Nanobody binding to a YrhA family protein: a review of the side chains at the interface

The surface covered by this binder is a mostly helical patch of the target, a YrhA family protein from Bacteroidota. Greasy side chains make up its middle, and charged ones, both acidic and basic, sit around them. The binder is a nanobody, which reaches the patch with all three of its CDR loops. Both the structures and the binding effects described here are computed; none has been measured.

Target sequence: METIKSLIEKIKDQNLKYGDEIQLPAVSFDLEKLKSLFIQLFKFEIPTTFVKILEITNGIDNNGTVLYATMRALINGYEDRYIDGIFEANEEWHTNAYFAEYIFYADSEQYLFVQNIQSKLFSFHPRDNFETNLFSTTNEELFFQIILECALGEDIENKYA
Starting nanobody: QVKLEESGGGLVQAGGSLRLSCAASGSTSNIVLMGWFRQAPGKEREFVADIIVGPGETYYADSVKGRFTIYRDNYKNTVYLQMNSLKPEDTAVYYCNAYTRVGFKRYWGQGTQVTVSS

Here is the predicted structure of the unmutated complex.
């Protein structure tokens, strides 16, 4: 978690340069609902690392990378820009049956960040060519680290693929 | 497929009470959550309350906490919304909804009108 916290601080610093703020922490009622509904839907526990990120910042929208929130939330300091909640985002992704076996945690202009429901394996893929698996891992901390690095503008394909 | 059928809407005076019902039919064993949203004229649909099937945990919008109670009949696949101390601002169409495990889909009822007069 120290690497994750360090990356979030860097995102906060980038936001401050443009007069923006990161999201407020998720409220405990929303986190309780998130954990409970996730188990009922998928029959395994939500990644602890995801919950810990949301305890610091309820979603991220940075450099075109979106990490989903507990529920649809206004972007801090805006009246008409939103970060999707993880369940709302997945409702939309699953309208395409091709994606129905995956849980989406984040997306960017270039990549989709998913977990396979059956194997529980984390991976990221090109947004326009999902058949290509660029990187896979069983390490949830590494997976969320990669999302945060992408949100910072790092070339994650060159780093990990 | 899940079908949701709402009832119990109507006209009530401020300070009064009303109970909404939502009966689920079809593939109900896959329902993991049932709840209520509402939409007032000229406003967006907003969350009211829901209940997670299984653990029975309930969640409420701040605007209704302490006045509304959601509960479920385990035998009938029916969720209820008991609405007490009603206010004119509670006037809206109330929509039942459910999440299902299979397909990860949300289903909606047809809506039932609740009108609270001053």
């Amino acid at each position: 978690m120290e690497t994750i916290k360090s990356l979030i601080e860097k995102i906060k610093d980038q936001n401050l340069k443009y007069g923006d703020e990161i999201q407020l922490p998720a409220v405990s009622f929303d986190l309780e609902k998130l954990k409970s509904l996730f188990i009922q839907l998928f029959k395994f526990e939500i990644p602890t690392t995801f919950v810990k990120i949301l305890e610091i910042t309820n979603g991220i929208d940075n450099n075109g990378t979106v990490l989903y929130a507990t529920m649809r939330a206004l972007i801090n300091g805006y009246e008409d820009r939103y970060i999707d909640g993880i369940f709302e985002a997945n409702e939309e992704w699953h309208t395409n049956a091709y994606f129905a076996e995956y849980i989406f945690y984040a997306d960017s202009e270039q990549y989709l960040f998913v977990q396979n429901i059956q194997s529980k394996l984390f991976s990221f893929h090109p947004r326009d060519n999902f058949e290509t698996n660029l990187f896979s891992t069983t390490n949830e901390e590494l997976f969320f680290q990669i999302i945060l690095e992408c949100a910072l503008g790092e070339d994650i394909e060159n780093k990990y693929a | 497929q899940v079908k949701l059928e709402e009832s119990g809407g109507g006209l009530v005076q401020a300070g009064g009470s009303l109970r909404l019902s939502c009966a689920a039919s079809g593939s109900t064993s896959n329902i993991v959550l049932m709840g209520w949203f509402r939409q007032a004229p000229g406003k967006e649909r907003e969350f009211v309350a829901d209940i997670i099937v299984g653990p029975g945990e309930t969640y409420y919008a701040d605007s209704v906490k302490g006045r509304f109670t959601i509960y479920r009949d385990n035998y009938k696949n029916t969720v209820y919304l008991q609405m007490n101390s009603l206010k004119p601002e509670d006037t809206a169409v109330y929509y039942c909804n459910a999440y299902t495990r299979v397909g990860f889909k949300r289903y909606w009822g047809q809506g039932t009108q609740v009108t609270v007069s001053s």

Residues are numbered sequentially along each chain. One target helix offers F29, E32, K33, S36, L37, Q40, L41 and F42, and another offers F87, E88, N90, E91 and H94. In the starting model, CDR1 places V32 and L33 on the first helix, around L37, Q40 and L41. CDR2 adds a salt bridge from D50 to K33, a hydrogen bond from E57 to S36, and contacts from I52, P55 and Y59. CDR3 reaches both helices: Y99 touches L37 and E91, F104 sits among L41, F87, N90, E91 and H94, and R106 forms a salt bridge with E91.

Round 1. The mutation is Y99W, in CDR3, and it is predicted to bind better than the starting design, so it becomes the running best. Y99 packs against target residues L37 and E91 and also hydrogen-bonds to E91. W99 gives up that hydrogen bond and the L37 contact but lies against F87 and E91. The larger aromatic surface probably suits F87.

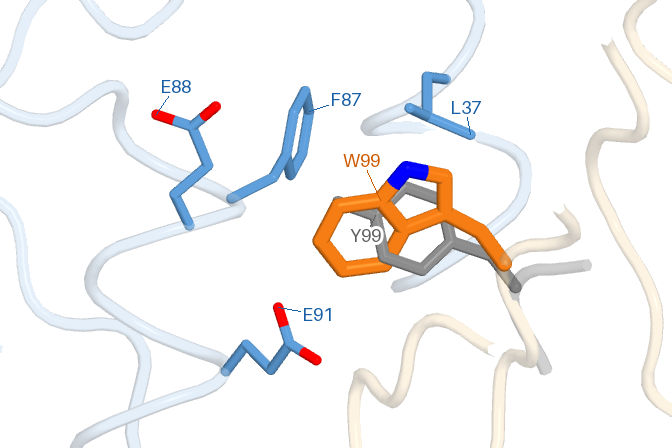
Y99W, with the old side chain in gray, the new one in orange, and target residues L37, F87, E88 and E91 in blue. Dashes in these pictures mark polar contacts in a single prediction; some don't hold up in repeat predictions, and the text doesn't count them.

Round 2. Two mutations arrive together, P55Y in CDR2 and F104Q in CDR3. The pair is a far poorer predicted binder than the running best, which stays unchanged. Before the change, P55 rests on target Q40, while F104 packs against L41, F42, H94 and I117. The model finds no reliable placement for the variant, so its new contacts cannot be read. Polar glutamine is likely a poor match for the greasy surroundings of F104, but the two effects cannot be separated.

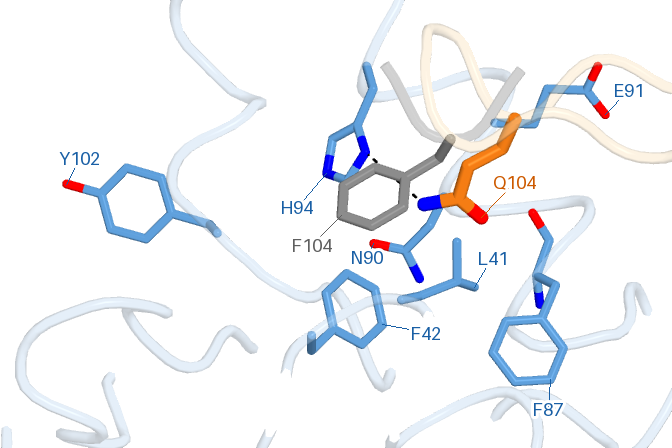
F104Q beside target residues L41, F42, F87, N90, E91, H94 and Y102.

Round 3. L33F in CDR1 is combined with F104G in CDR3, and the modelled interaction becomes far weaker; the running best is kept. L33 packs on target L37, and F104 fills the space beside L41, F42, H94 and I117. Glycine has no side chain to fill that space, which may be part of the problem. The variant has no trustworthy pose, and the share owed to L33F is unknown.

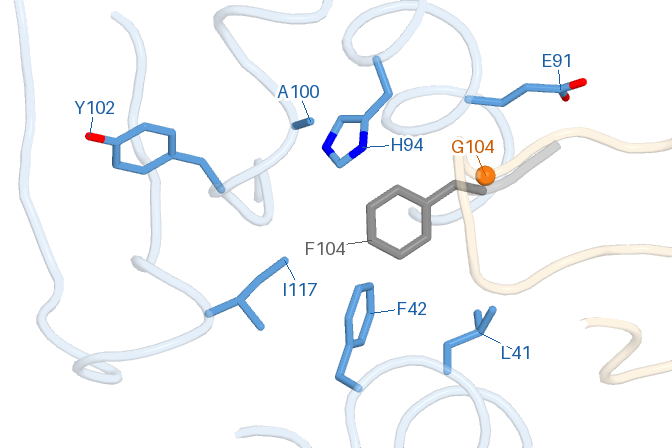
F104G, laid onto the earlier design's pose, near target residues L41, F42, E91, H94, A100, Y102 and I117.

Round 4. T100S and F104V, both in CDR3, are made together. By the model this design is far more likely to bind, and it replaces the running best. Residue 100 comes only marginally close to target L41 before and after. V104 keeps F42 and H94, gains N90, and gives up L41 and I117. Elsewhere W99 picks up L37, while I52 loses S36 and L37. A smaller greasy side chain may fit better at 104, but the contacts alone do not account for so large a gain, nor do they divide it between the mutations.

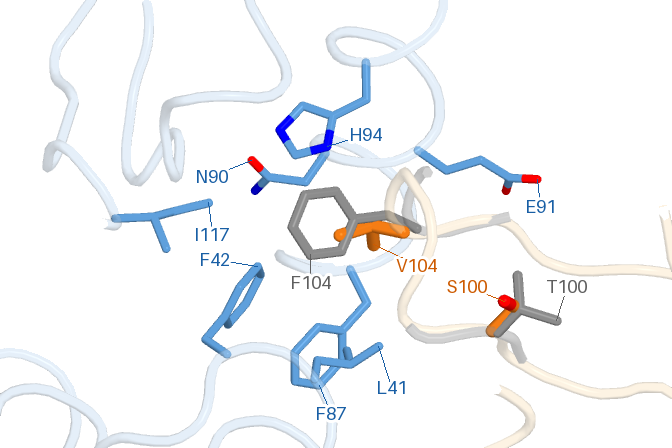
F104V and T100S, with target residues L41, F42, F87, N90, E91, H94 and I117.

Round 5. I52K in CDR2 comes with V104F, which restores the starting residue in CDR3. The double mutant is far inferior by the score and is dropped. In the running best, I52 packs on target Q40, and V104 lies against F42, N90 and H94. Lysine puts a charge where a greasy side chain had been, a likely handicap. With no dependable pose and two simultaneous changes, neither can be blamed alone.

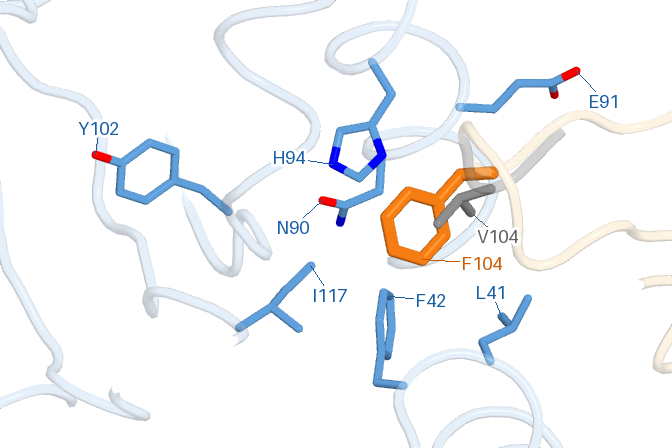
V104F, laid onto the earlier design's pose, around target residues L41, F42, N90, E91, H94, Y102 and I117.

Round 6. The mutations are L33F in CDR1 and Y59E in CDR2. Together they are predicted to bind far worse, and the running best carries on. L33 touches target L37; Y59 packs against F29, E32 and K33. Glutamate at 59 would bring a negative charge close to acidic E32 and remove an aromatic ring from F29, although K33 could offer some attraction. The model does not settle on a pose, so this remains an inference about one half of a pair.

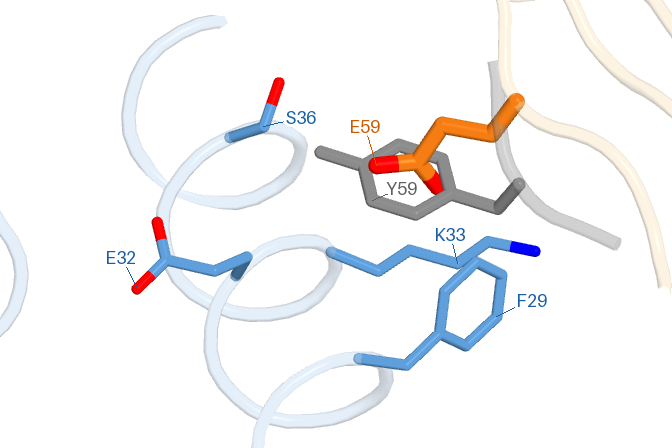
Y59E, with target residues F29, E32, K33 and S36.

Round 7. V104I and R106K, both in CDR3, make a poorer predicted binder, and the running best holds. I104 gains target L41 but loses N90, keeping F42 and H94. K106 retains the backbone hydrogen bond to E91, but the salt bridge that R106 made with E88 is gone. I52 regains S36, and W99 loses L37. The missing salt bridge may matter, though the mixed contacts do not show which mutation costs more.

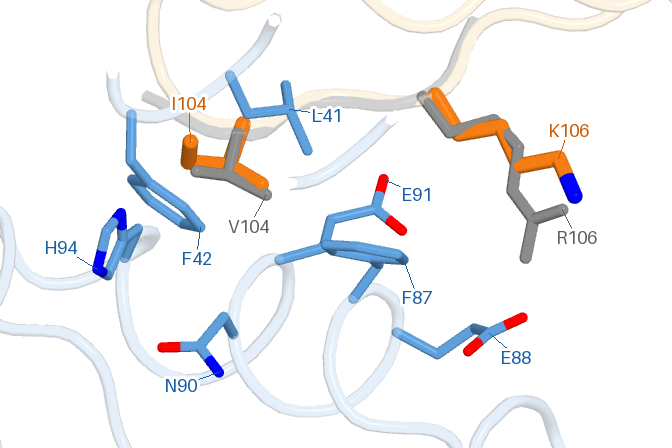
V104I and R106K, near target residues L41, F42, F87, E88, N90, E91 and H94.

Round 8. G103D, in CDR3, is tested alone, and the modelled interaction weakens greatly; the mutation is not kept. G103 only just comes near target H94, so there is little contact to lose. Aspartate adds both bulk and a negative charge where there was no side chain, and one or both are probably unwelcome. The variant gets no confident placement that would show which.

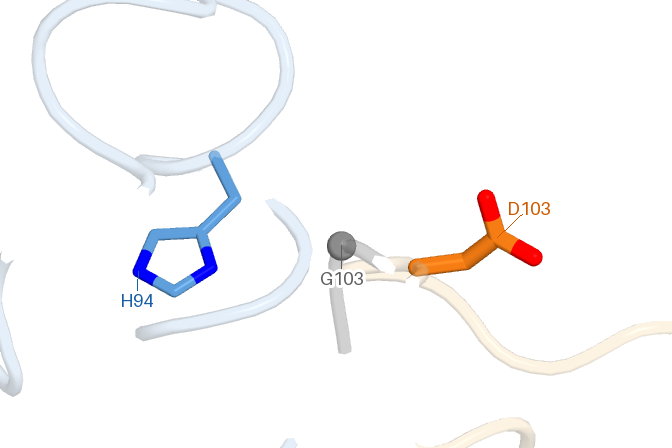
G103D, laid onto the earlier design's pose, by target residue H94.

Round 9. P55S in CDR2 is paired with V104N in CDR3, and the result is far less likely to bind, by the model. The running best is retained. P55 has only slight contact with target S36 and Q40, whereas V104 packs on F42, N90 and H94. Asparagine is polar and probably suits F42 less well than valine does. The pose is too uncertain to confirm this, and the serine may contribute too.

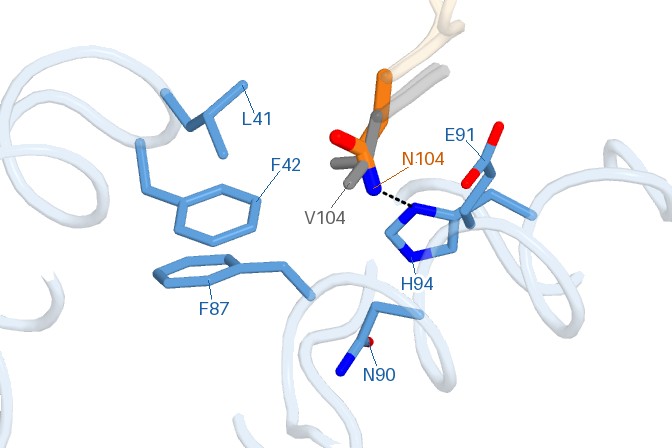
V104N, among target residues L41, F42, F87, N90, E91 and H94.

Round 10. S100A, in CDR3, is a single mutation that leaves predicted binding about the same, so the running best stays in place with S100. Both serine and alanine only graze target L41. Around them, V104 gains L41, E91 and a backbone hydrogen bond to H94, while the binder's framework residue E44 loses a salt bridge with target R72. The side chain's hydroxyl seems to matter little here.

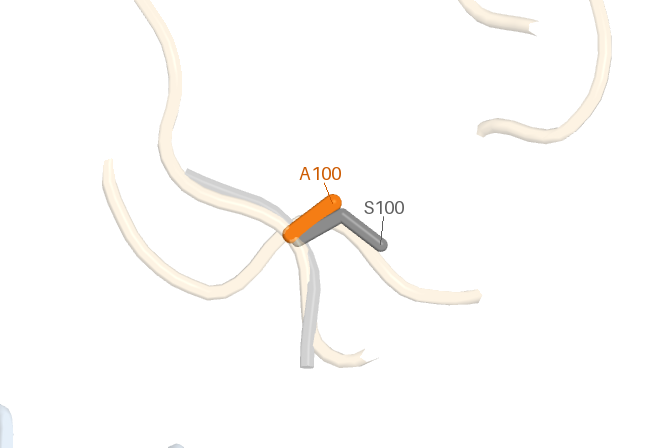
S100A in CDR3, where no target residue is close enough to be drawn.

Round 11. Y59W in CDR2 and W99R in CDR3 are introduced together, and the pair is superior by the score, becoming the new running best. W59 keeps the contacts of Y59 with target F29, E32 and K33. R99 gives up the packing of W99 on L37, F87 and E88, but packs on L41 and forms a salt bridge with E91. I52 gains S36 and V104 gains L41, while the salt bridges E44 to R72 and R106 to E88 disappear. Arginine's positive charge plausibly suits acidic E91, but the gain cannot be assigned to either mutation.

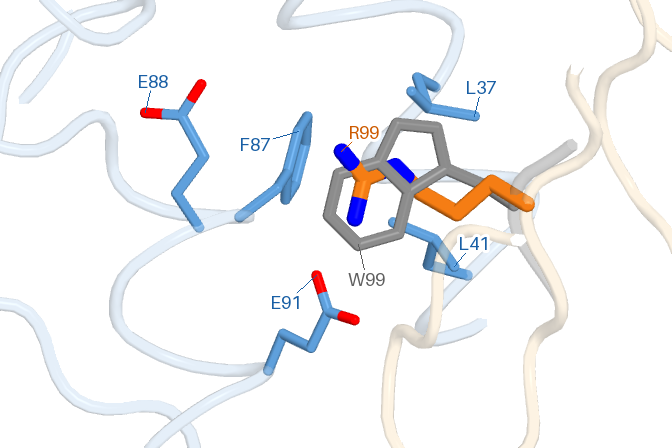
W99R, with target residues L37, L41, F87, E88 and E91.

Round 12. V104T, alone in CDR3, is predicted to bind worse, and valine stays in the running best. V104 packs on target L41, F42, F87 and N90. T104 holds on to L41 and F87 and adds a hydrogen bond to H94, but loses F42 and N90. D50 also gains packing on K33. Threonine is close to valine in size, so its polarity is the likelier drawback, and the new hydrogen bond does not appear to make up for it.

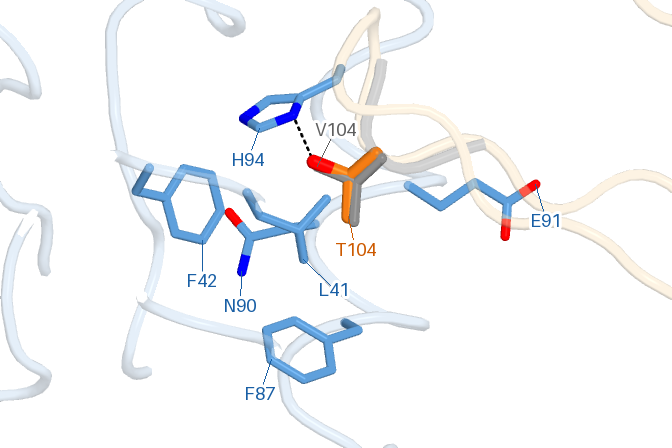
V104T, beside target residues L41, F42, F87, N90, E91 and H94.

Round 13. V53G in CDR2 and R99G in CDR3 form the next pair, a far poorer predicted binder that leaves the running best untouched. V53 hardly reaches target Q40, but R99 packs on L41 and forms a salt bridge with E91. Glycine cannot supply that charge, which probably hurts. The variant's own contacts are unresolved, and a contribution from V53G cannot be excluded.

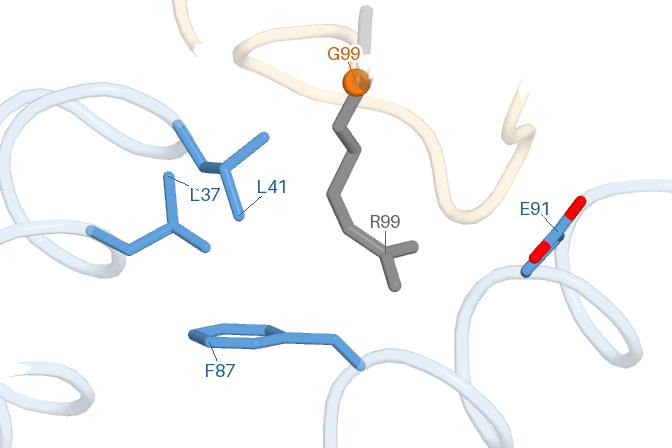
R99G, laid onto the earlier design's pose, near target residues L37, L41, F87 and E91.

Round 14. L33N in CDR1 joins P55L in CDR2. Predicted binding is far worse, and neither mutation is carried forward. L33 packs on target L37, and P55 on Q40. Polar asparagine is a likely mismatch for L37, while the cost of leucine at 55 is unclear. No convincing pose emerges to separate them.

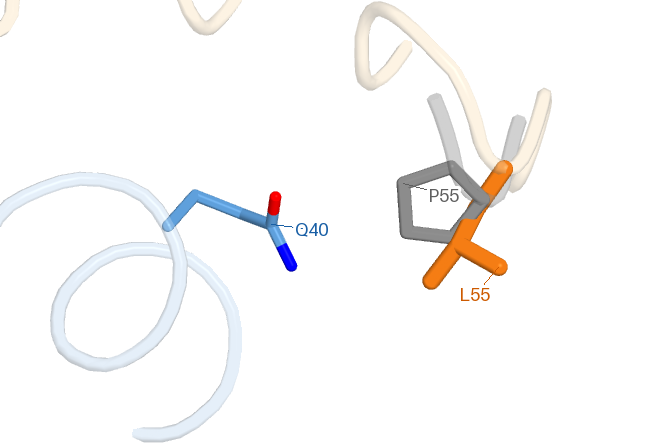
P55L, laid onto the earlier design's pose, at target residue Q40.

Round 15. E57L, a lone mutation in CDR2, makes the modelled interaction far weaker, and the running best keeps E57. That glutamate hydrogen-bonds to target S36. Leucine's side chain is nonpolar and cannot replace the bond, a probable reason for the drop, though the variant's position is not reliably modelled.

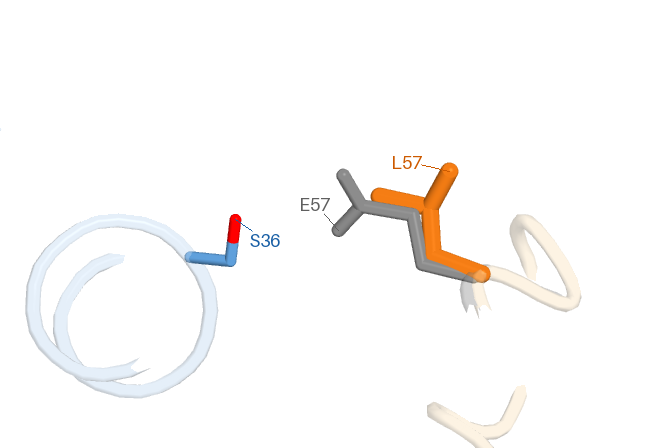
E57L, laid onto the earlier design's pose, by target residue S36.

Round 16. R106Y, again a single mutation in CDR3, is far inferior by the score, so R106 remains. In the running best, R106 contacts target E91 through a backbone hydrogen bond. Since that bond does not use the side chain, the contact alone does not explain the loss. Removing a positive charge near acidic E88 and E91 may be part of it, but no reliable pose is available to check.

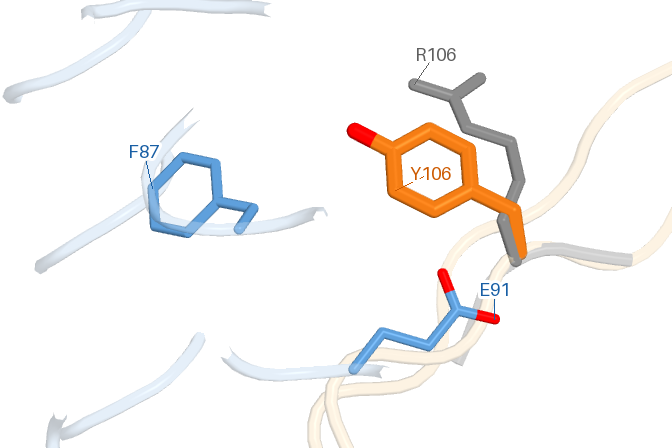
R106Y, laid onto the earlier design's pose, with target residues F87 and E91.

The overall best is therefore the design from round 11, which differs from the start by Y59W, Y99R, T100S and F104V and is predicted to bind far better.

Final nanobody: QVKLEESGGGLVQAGGSLRLSCAASGSTSNIVLMGWFRQAPGKEREFVADIIVGPGETWYADSVKGRFTIYRDNYKNTVYLQMNSLKPEDTAVYYCNARSRVGVKRYWGQGTQVTVSS

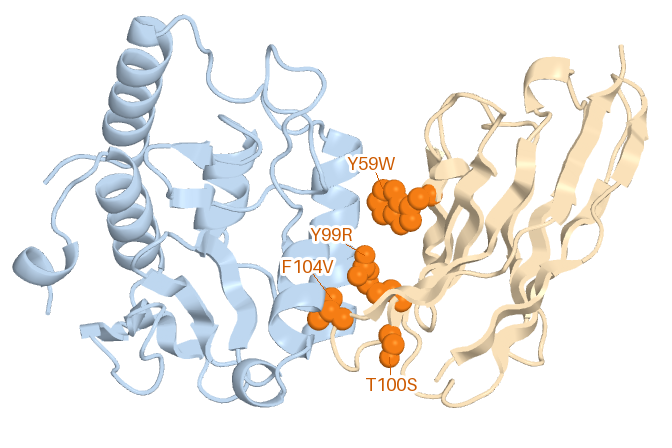
The whole final complex, with the target in pale blue, the binder in pale orange, and the side chains that differ from the start as orange spheres.

What this target wants, as far as the predictions show, is a greasy center with well-placed charges around it. At 104, beside L41, F42, F87 and N90, they favor valine. Threonine does worse on its own, and designs with phenylalanine, isoleucine, glutamine, asparagine or glycine there also fall behind, though each of those carried a second mutation. At 99, tryptophan improves on tyrosine, and arginine, facing E91, belongs to the best design; its advantage is not isolated from that of W59. An aromatic residue at 59 suits F29, E32 and K33, while glutamate there appears only in a failed pair.

E57, which bonds to S36, and R106, near E88 and E91, look worth keeping, since E57L and R106Y each fail alone. G103 is best left without a side chain, judging by aspartate, the only alternative tried. Position 100 tolerates serine or alanine equally. Leucine at 33, isoleucine at 52 and proline at 55 are the safer choices, but their replacements were tested only in pairs. V32 on L37, Q40 and L41, D50 on K33, and R101 on the backbone of Q40 also support the final model, and none of them has been varied. The predictions advise against polar residues at 104 and against losing the charged or hydrogen-bonding side chains at 57 and 106.